Engineer: A methionine sits on a strand of our target site, with leucines, prolines and glutamates around it. The protein is the ribosome maturation factor RimM from Actinomycetota, and the binder is a 67-residue minibinder.

Target: MDVVVGRLGRPHGVHGEISVEVRTDDPENRFAIGAKITLKETNQVLTVAATRWHLSRLLIKFEEIQDRTQVDKVRGKLLVVEVDPSQTPTGNNEFYEFQLIDLEVFNQKNEKLGVVKEVLPGSAQALIVVKTPENKEVMVPFVNQLVPEVNIKNKRIVMNPPSGLFDEENAEDAR

Starting binder: MSKKKLSARELRELLREFARFRREFAEILRELRKSGSEENREQYERIRKAYIEMAIEVAEAQEAFRQ

The two are predicted to dock like this:
């Protein structure tokens, strides 16, 4: 199971250091020295040789990337890692960002609510953006009470939303 | 977050407020994402947190009312 942990940014210096846009809640473990990280677009495996923080940016030197010219060839590409599905992820952004998009969304009565369009990260729980058949966007907090089931293999999410979240007419009926 | 059981009228009022807030929040969030400014990211986080808290409160209130 592949999880996006970062995006390669701009080169730093001439010795192959590259900035990384961090997309994991656990960068110290994901980018530990010796870690194997895959470029999603090319399937090339990169090995972390060194890391340092420069201001608020993570700079990484990979064993396979020696100079600025090689950095420019991989700039902008996504970094993914394979995770053991039996282990609990540390955060919603680490585990679900690519895998939640395009999942079919159902309520607990097995009625289709829409399709996941995107996942909005933040300092608290993520928001799942569901696009309805009426072309509306509904933002559902990714919490167990509202999202009791996620099935990546079957491309399916089950939600238990409050009245009014997907259906404004139920809010009117509560008059 | 209140755990008090609402009357039927109070629950209807809460659901109506939530429906209006959801619509307004979606518009505000869309505008904040378009601009991309750092100031708008801070406002985005505050509004996002308020929305999440209200959605959870509404869900809890509905569940309590049904029981």
């Amino acid at each position: 199971m592949d999880v996006v942990v970062g995006r390669l940014g701009r080169p730093h210096g001439v010795h192959g250091e590259i900035s990384v846009e961090v997309r994991t809640d656990d960068p110290e473990n994901r980018f530990a020295i010796g870690a194997k990280i895959t470029l999603k677009e090319t399937n090339q495996v990169l090995t972390v040789a060194a890391t340092r923080w420069h201001l608020s940016r993570l700079l990484i030197k990979f064993e396979e990337i020696q100079d600025r010219t090689q950095v420019d060839k991989v700039r902008g590409k996504l970094l993914v890692v394979e995770v053991d599905p039996s282990q609990t992820p540390t955060g919603n952004n680490e585990f679900y960002e690519f895998q939640l998009i395009d999942l079919e969304v159902f309520n607990q009565k097995n009625e289709k609510l829409g399709v996941v369009k995107e996942v909005l990260p933040g300092s608290a729980q993520a928001l799942i953006v569901v696009k309805t058949p009426e072309n509306k966007e509904v933002m559902v907090p990714f919490v167990n009470q509202l999202v009791p089931e996620v099935n990546i293999k079957n491309k399916r999410i089950v939600m238990n939303p409050p009245s009014g979240l997907f259906d404004e007419e139920n809010a009117e009926d509560a008059r | 977050m209140s755990k008090k059981k609402l009357s039927a009228r109070e629950l209807r009022e809460l659901l109506r407020e939530f429906a209006r807030f959801r619509r307004e929040f979606a518009e505000i969030l869309r505008e904040l994402r378009k601009s991309g400014s750092e100031e708008n990211r801070e406002q985005y986080e505050r509004i996002r947190k308020a929305y999440i808290e209200m959605a959870i409160e509404v869900a809890e209130a509905q569940e309590a009312f049904r029981q």

Analyst: That is M139. Residues numbered above 100 are the target's, and the rest are the binder's unless I say otherwise. Every structure and outcome here is computed, not measured.

Engineer: I only have budget for mutations that improve binding. Does A26->S with I52->V and I56->L qualify?

Analyst: It doesn't; predicted binding goes down. Position 26 still just grazes M139. The shorter V52 keeps Q125 and P141 but loses L127, while position 56 trades V143 for L146. No single mutation can be blamed, and the starting design remains the parent sequence.

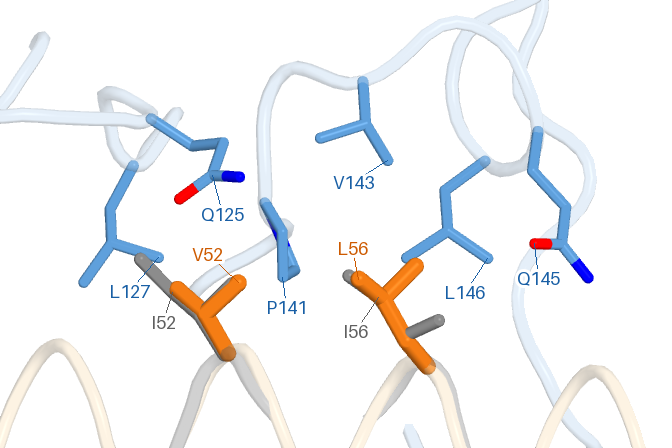
I52->V and I56->L near L127, P141, V143 and L146, with old side chains gray, new ones orange and target residues blue. Dashes in these pictures mark polar contacts in a single prediction; the description keeps to bonds found in a majority of the models.

Engineer: Is the Y44->H, Y51->H variant going to bind worse?

Analyst: Yes, far worse in the prediction, with no reliable placement. Y44 only brushes L120 and P121, but Y51 lies against L127, M139 and P141 and hydrogen-bonds to the M139 backbone. A smaller, more polar histidine probably cannot do both jobs.

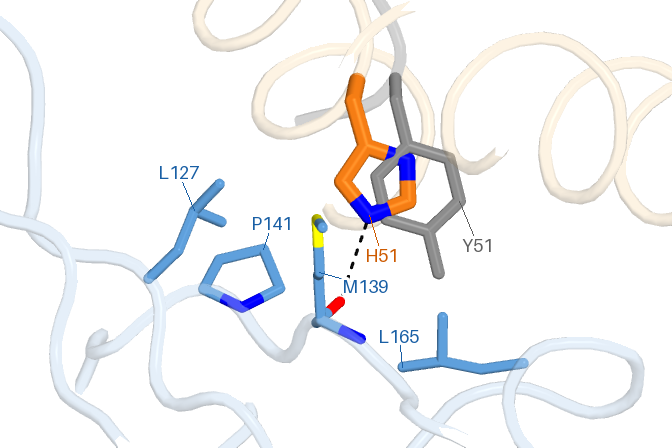
Y51->H beside L127, M139 and P141.

Engineer: If the binder carried I52->L and Q62->R, would binding get stronger?

Analyst: No, it is predicted to weaken sharply, and the docking becomes uncertain. I52 rests on Q125, L127 and P141, while Q62 hydrogen-bonds to the side chain and backbone of S163. Leucine's different branching or arginine's length could spoil the fit.

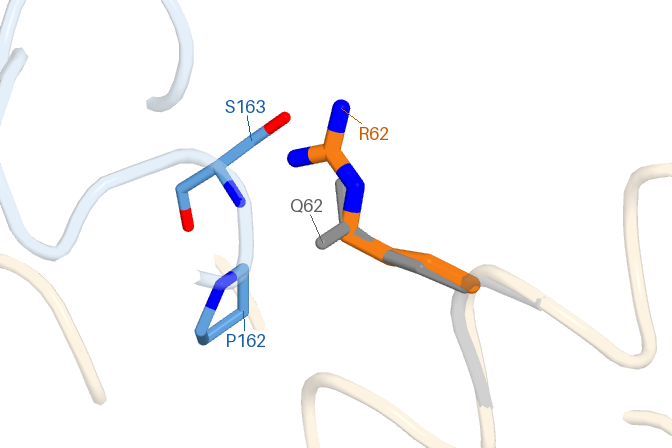
Q62->R near P162 and S163, with the variant overlaid on the earlier pose.

Engineer: Are E45->W and Q62->E harmful or helpful to the complex?

Analyst: Helpful, as modelled, and they enter the parent sequence. Position 45 gives up hydrogen bonds to S123 and settles against G122, where the lack of a side chain may leave room for a flat ring. E62 keeps glutamine's contacts with P162 and S163. The credit belongs to the pair.

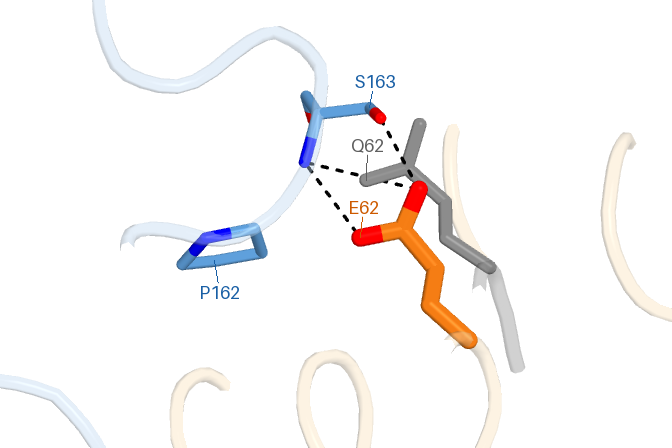
Q62->E beside P162 and S163.

Engineer: What would you expect F25->S and R48->K to do?

Analyst: Probably weaken binding greatly. The pose shifts, and S25 loses phenylalanine's packing on L127 and M139, barely reaching the latter. The parent's R48 hydrogen-bonds to the backbone of L120, P121 and Q125, whereas lysine holds only P121. Keeping the charge evidently doesn't keep that network.

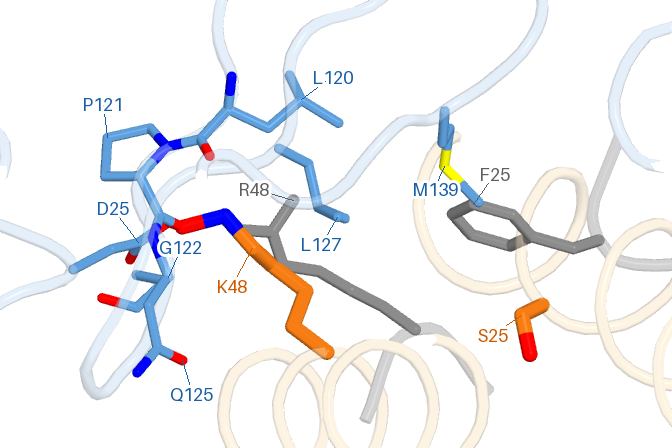
R48->K and F25->S near L120, P121, Q125, L127 and M139.

Engineer: Do R48->M and A59->S render the binder less effective?

Analyst: Yes, much less by prediction, and no dependable pose emerges. A59 hardly meets L146 and P162, so I suspect position 48. Methionine could cover L127, but it cannot donate arginine's hydrogen bonds.

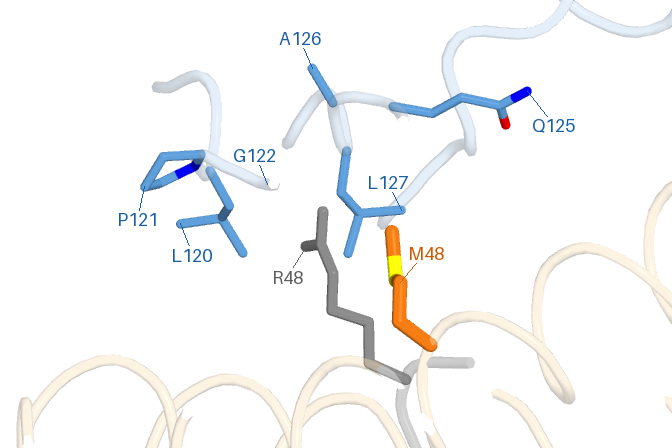
R48->M beside L120, P121, Q125 and L127.

Engineer: Does A19->D with I52->R earn a place in the budget?

Analyst: It doesn't; computed binding drops. A19 skims A171, and aspartate finds no lasting partner. R52 retains Q125 and P141 but loses L127, and its charge may suit this largely nonpolar patch poorly.

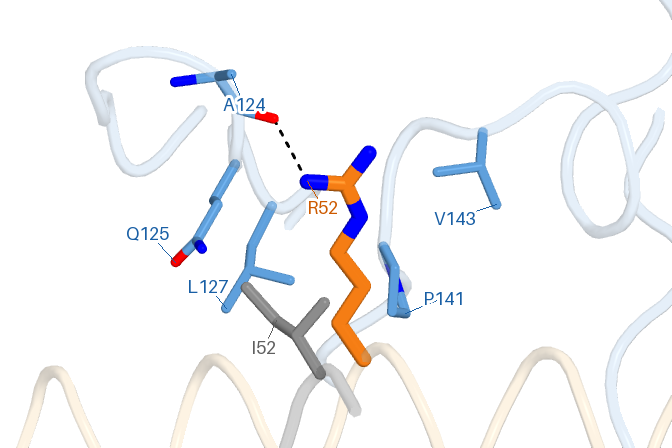
I52->R near Q125, L127 and P141.

Engineer: Will the Y51->R, I52->K variant bind worse?

Analyst: Yes, the prediction is far worse, without a trustworthy complex. The parent's tyrosine and isoleucine together cover L127, M139 and P141. Burying positive charges there is probably costly.

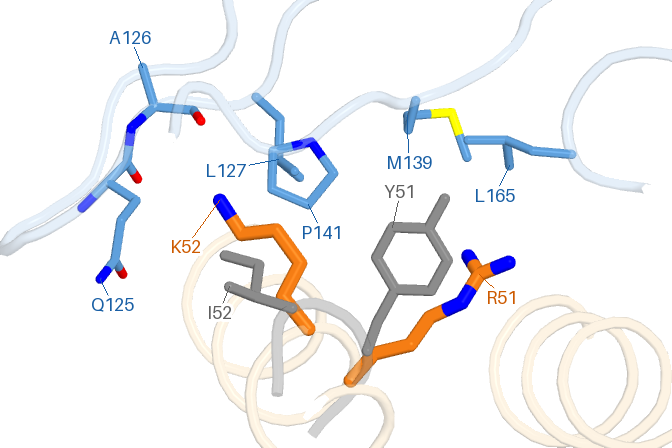
I52->K and Y51->R near L127, M139 and P141, with the variant overlaid on the earlier pose.

Engineer: Would R33->H and E62->L make binding stronger?

Analyst: No, it is expected to weaken severely, and the binder's position is unresolved. R33 forms salt bridges with E118 and E137, which a shorter, mostly neutral histidine is unlikely to maintain. Leucine cannot reproduce E62's hydrogen bonds to S163. Either loss could matter.

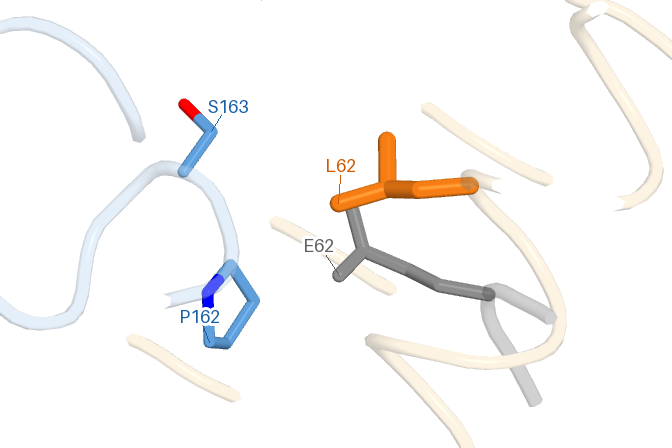
E62->L beside P162 and S163.

Engineer: Do R16->L and E62->A harm or help?

Analyst: They harm predicted binding. Position 16 exchanges a salt bridge with D173 for a glancing touch on E172, and A62 loses hold of P162 and S163. W45 also leaves G122 for the target's R23. The lost polar contacts are a plausible cause.

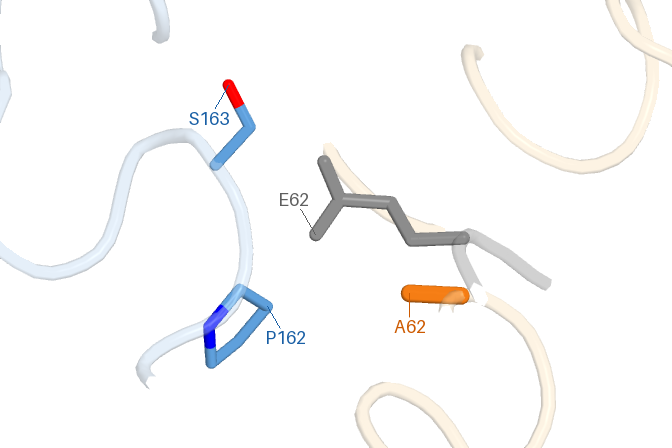
E62->A beside P162 and S163.

Engineer: What should I expect from R16->Y and R48->L?

Analyst: Probably much weaker binding, with no credible docked structure. Tyrosine lacks the charge to pair with D173, and leucine offers no side-chain hydrogen bonds to the backbone around P121.

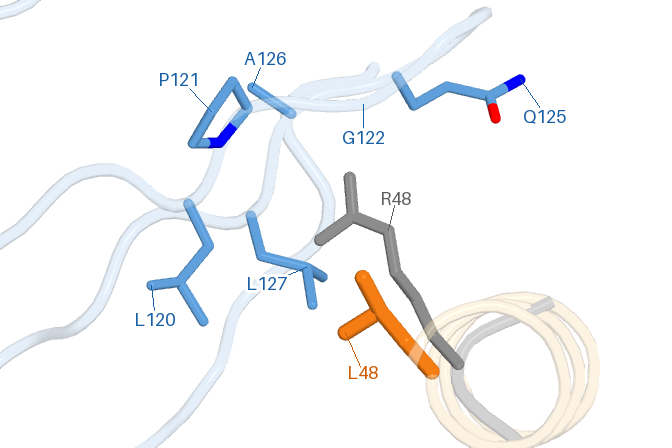
R48->L near L120, P121 and Q125, with the variant overlaid on the earlier pose.

Engineer: Do A26->V and R48->Q make the binder less effective?

Analyst: Yes, far less in the model. V26 makes fuller contact with M139, but Q48, like lysine, keeps L127 and the P121 hydrogen bond while losing L120 and Q125. Each replacement of R48 has a companion mutation, yet all fare badly, which suggests that arginine's long reach and multiple donors matter. The parent sequence still carries only W45 and E62 as mutations.

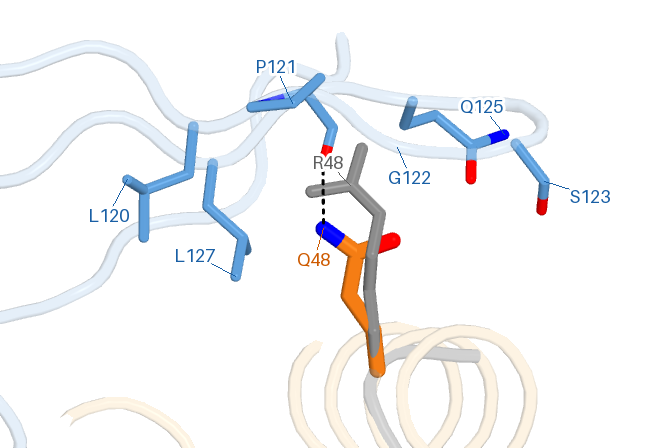
R48->Q near L120, P121, Q125 and L127, with the old binder overlaid on the new pose.

Engineer: On the same budget, does A55->V with A59->S qualify?

Analyst: It qualifies; predicted binding goes up, and both join the parent sequence. V55 extends alanine's contact with P141 to P162, and S59 now nestles against P162 too. The pose shifts: F18 gains G164 and R22 hydrogen-bonds to the L165 backbone, while F25 leaves L127 and M139, and Y51 leaves P141. Slightly larger side chains may fill the space by the prolines better. S59's presence here also supports blaming R48->M for that earlier drop.

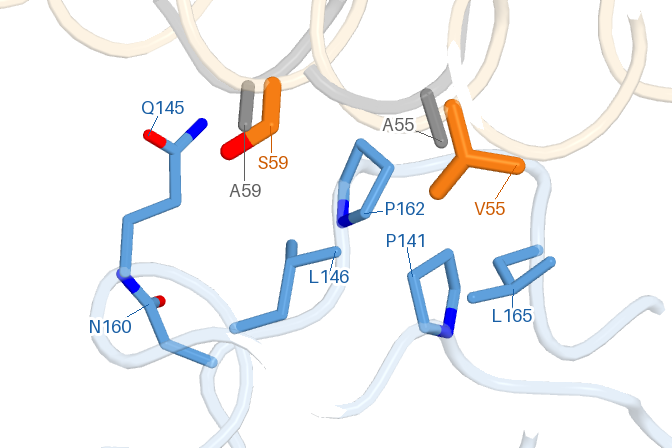
A55->V and A59->S near P141, Q145 and P162, with the old binder overlaid on the new pose.

Engineer: Is a variant with F21->V, M54->Y and I56->L going to bind worse?

Analyst: No, better by prediction, so this round updates the parent sequence. Positions 21 and 54 have no persistent target contact before or after. L56 moves from V143 to L146, as it does in the first round, where the variant scores worse. The contacts don't explain the gain.

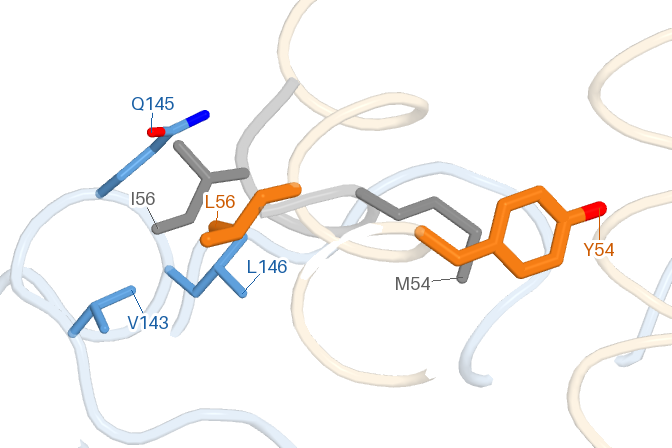
I56->L and M54->Y, with target residues V143, Q145 and L146.

Engineer: If the binder carried A50->I and I52->V, would binding strengthen?

Analyst: No, predicted binding stays about the same, and the parent stands. Position 50 remains out of steady contact. V52 keeps Q125 and P141, although both it and Y51 lose L127.

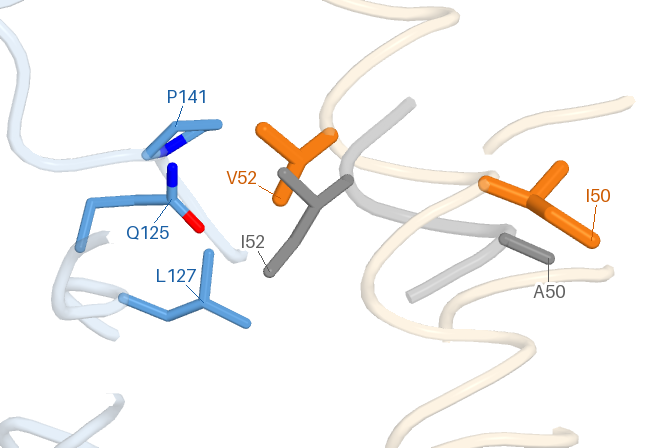
I52->V and A50->I, with target residues Q125, L127 and P141.

Engineer: Are E31->R, I52->V and A61->R harmful or helpful?

Analyst: Neither; they are computed to be roughly neutral and are not kept. Positions 31 and 61 don't engage the target consistently in either form, and V52 and Y51 again lose L127. Valine therefore seems tolerable at 52 in this parent.

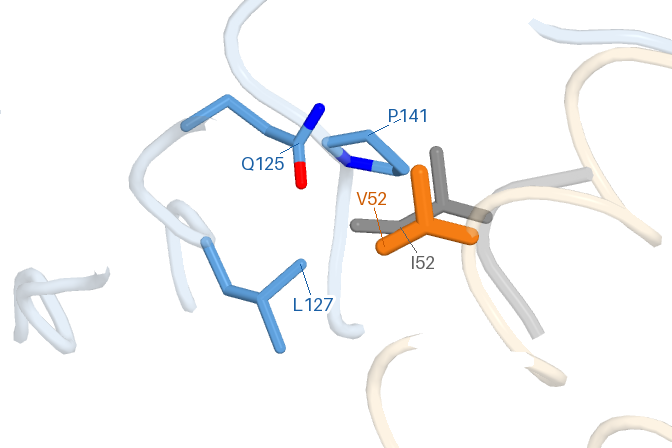
I52->V beside Q125, L127 and P141.

Engineer: Which design comes out best, and what does this target want?

Analyst: The best carries F21->V, E45->W, M54->Y, A55->V, I56->L, A59->S and Q62->E. It is predicted to bind far better than the start, with a confidently modelled interface.

Final binder: MSKKKLSARELRELLREFARVRREFAEILRELRKSGSEENREQYWRIRKAYIEYVLEVSEAEEAFRQ

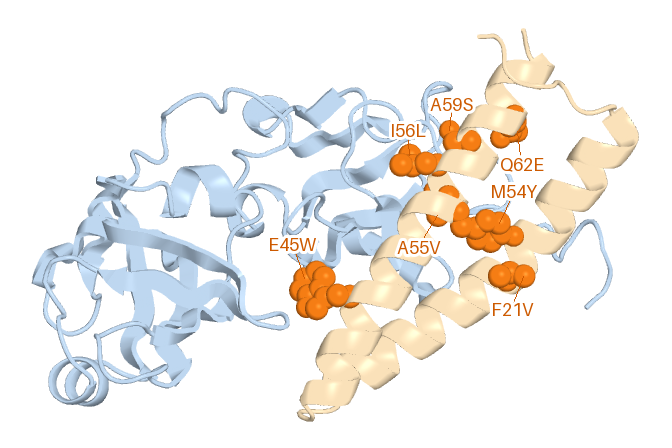
The final complex, with the target pale blue, the binder pale orange and side chains that differ from the start as orange spheres.

Analyst: The predictions favor a nonpolar center with polar anchors around it. Y51 covers L127 and M139 and hydrogen-bonds to the M139 backbone, beside isoleucine or valine at 52. V55 and V58 meet the prolines, L56 meets L146, W45 lies on G122, and F18 covers P162, G164 and L165.

Around that center, they favor arginine at 48 for the backbone of L120, P121 and Q125, glutamate or glutamine at 62 for S163, and a small serine at 59, which hydrogen-bonds to Q145. Arginines at 22, 23, 30 and 33 pair with E168, E137 and E118.

They disfavor replacing R48 or Y51, putting positive charge at 52, and making 62 nonpolar or as long as arginine. Because mutations arrive in groups, each preference is an inference.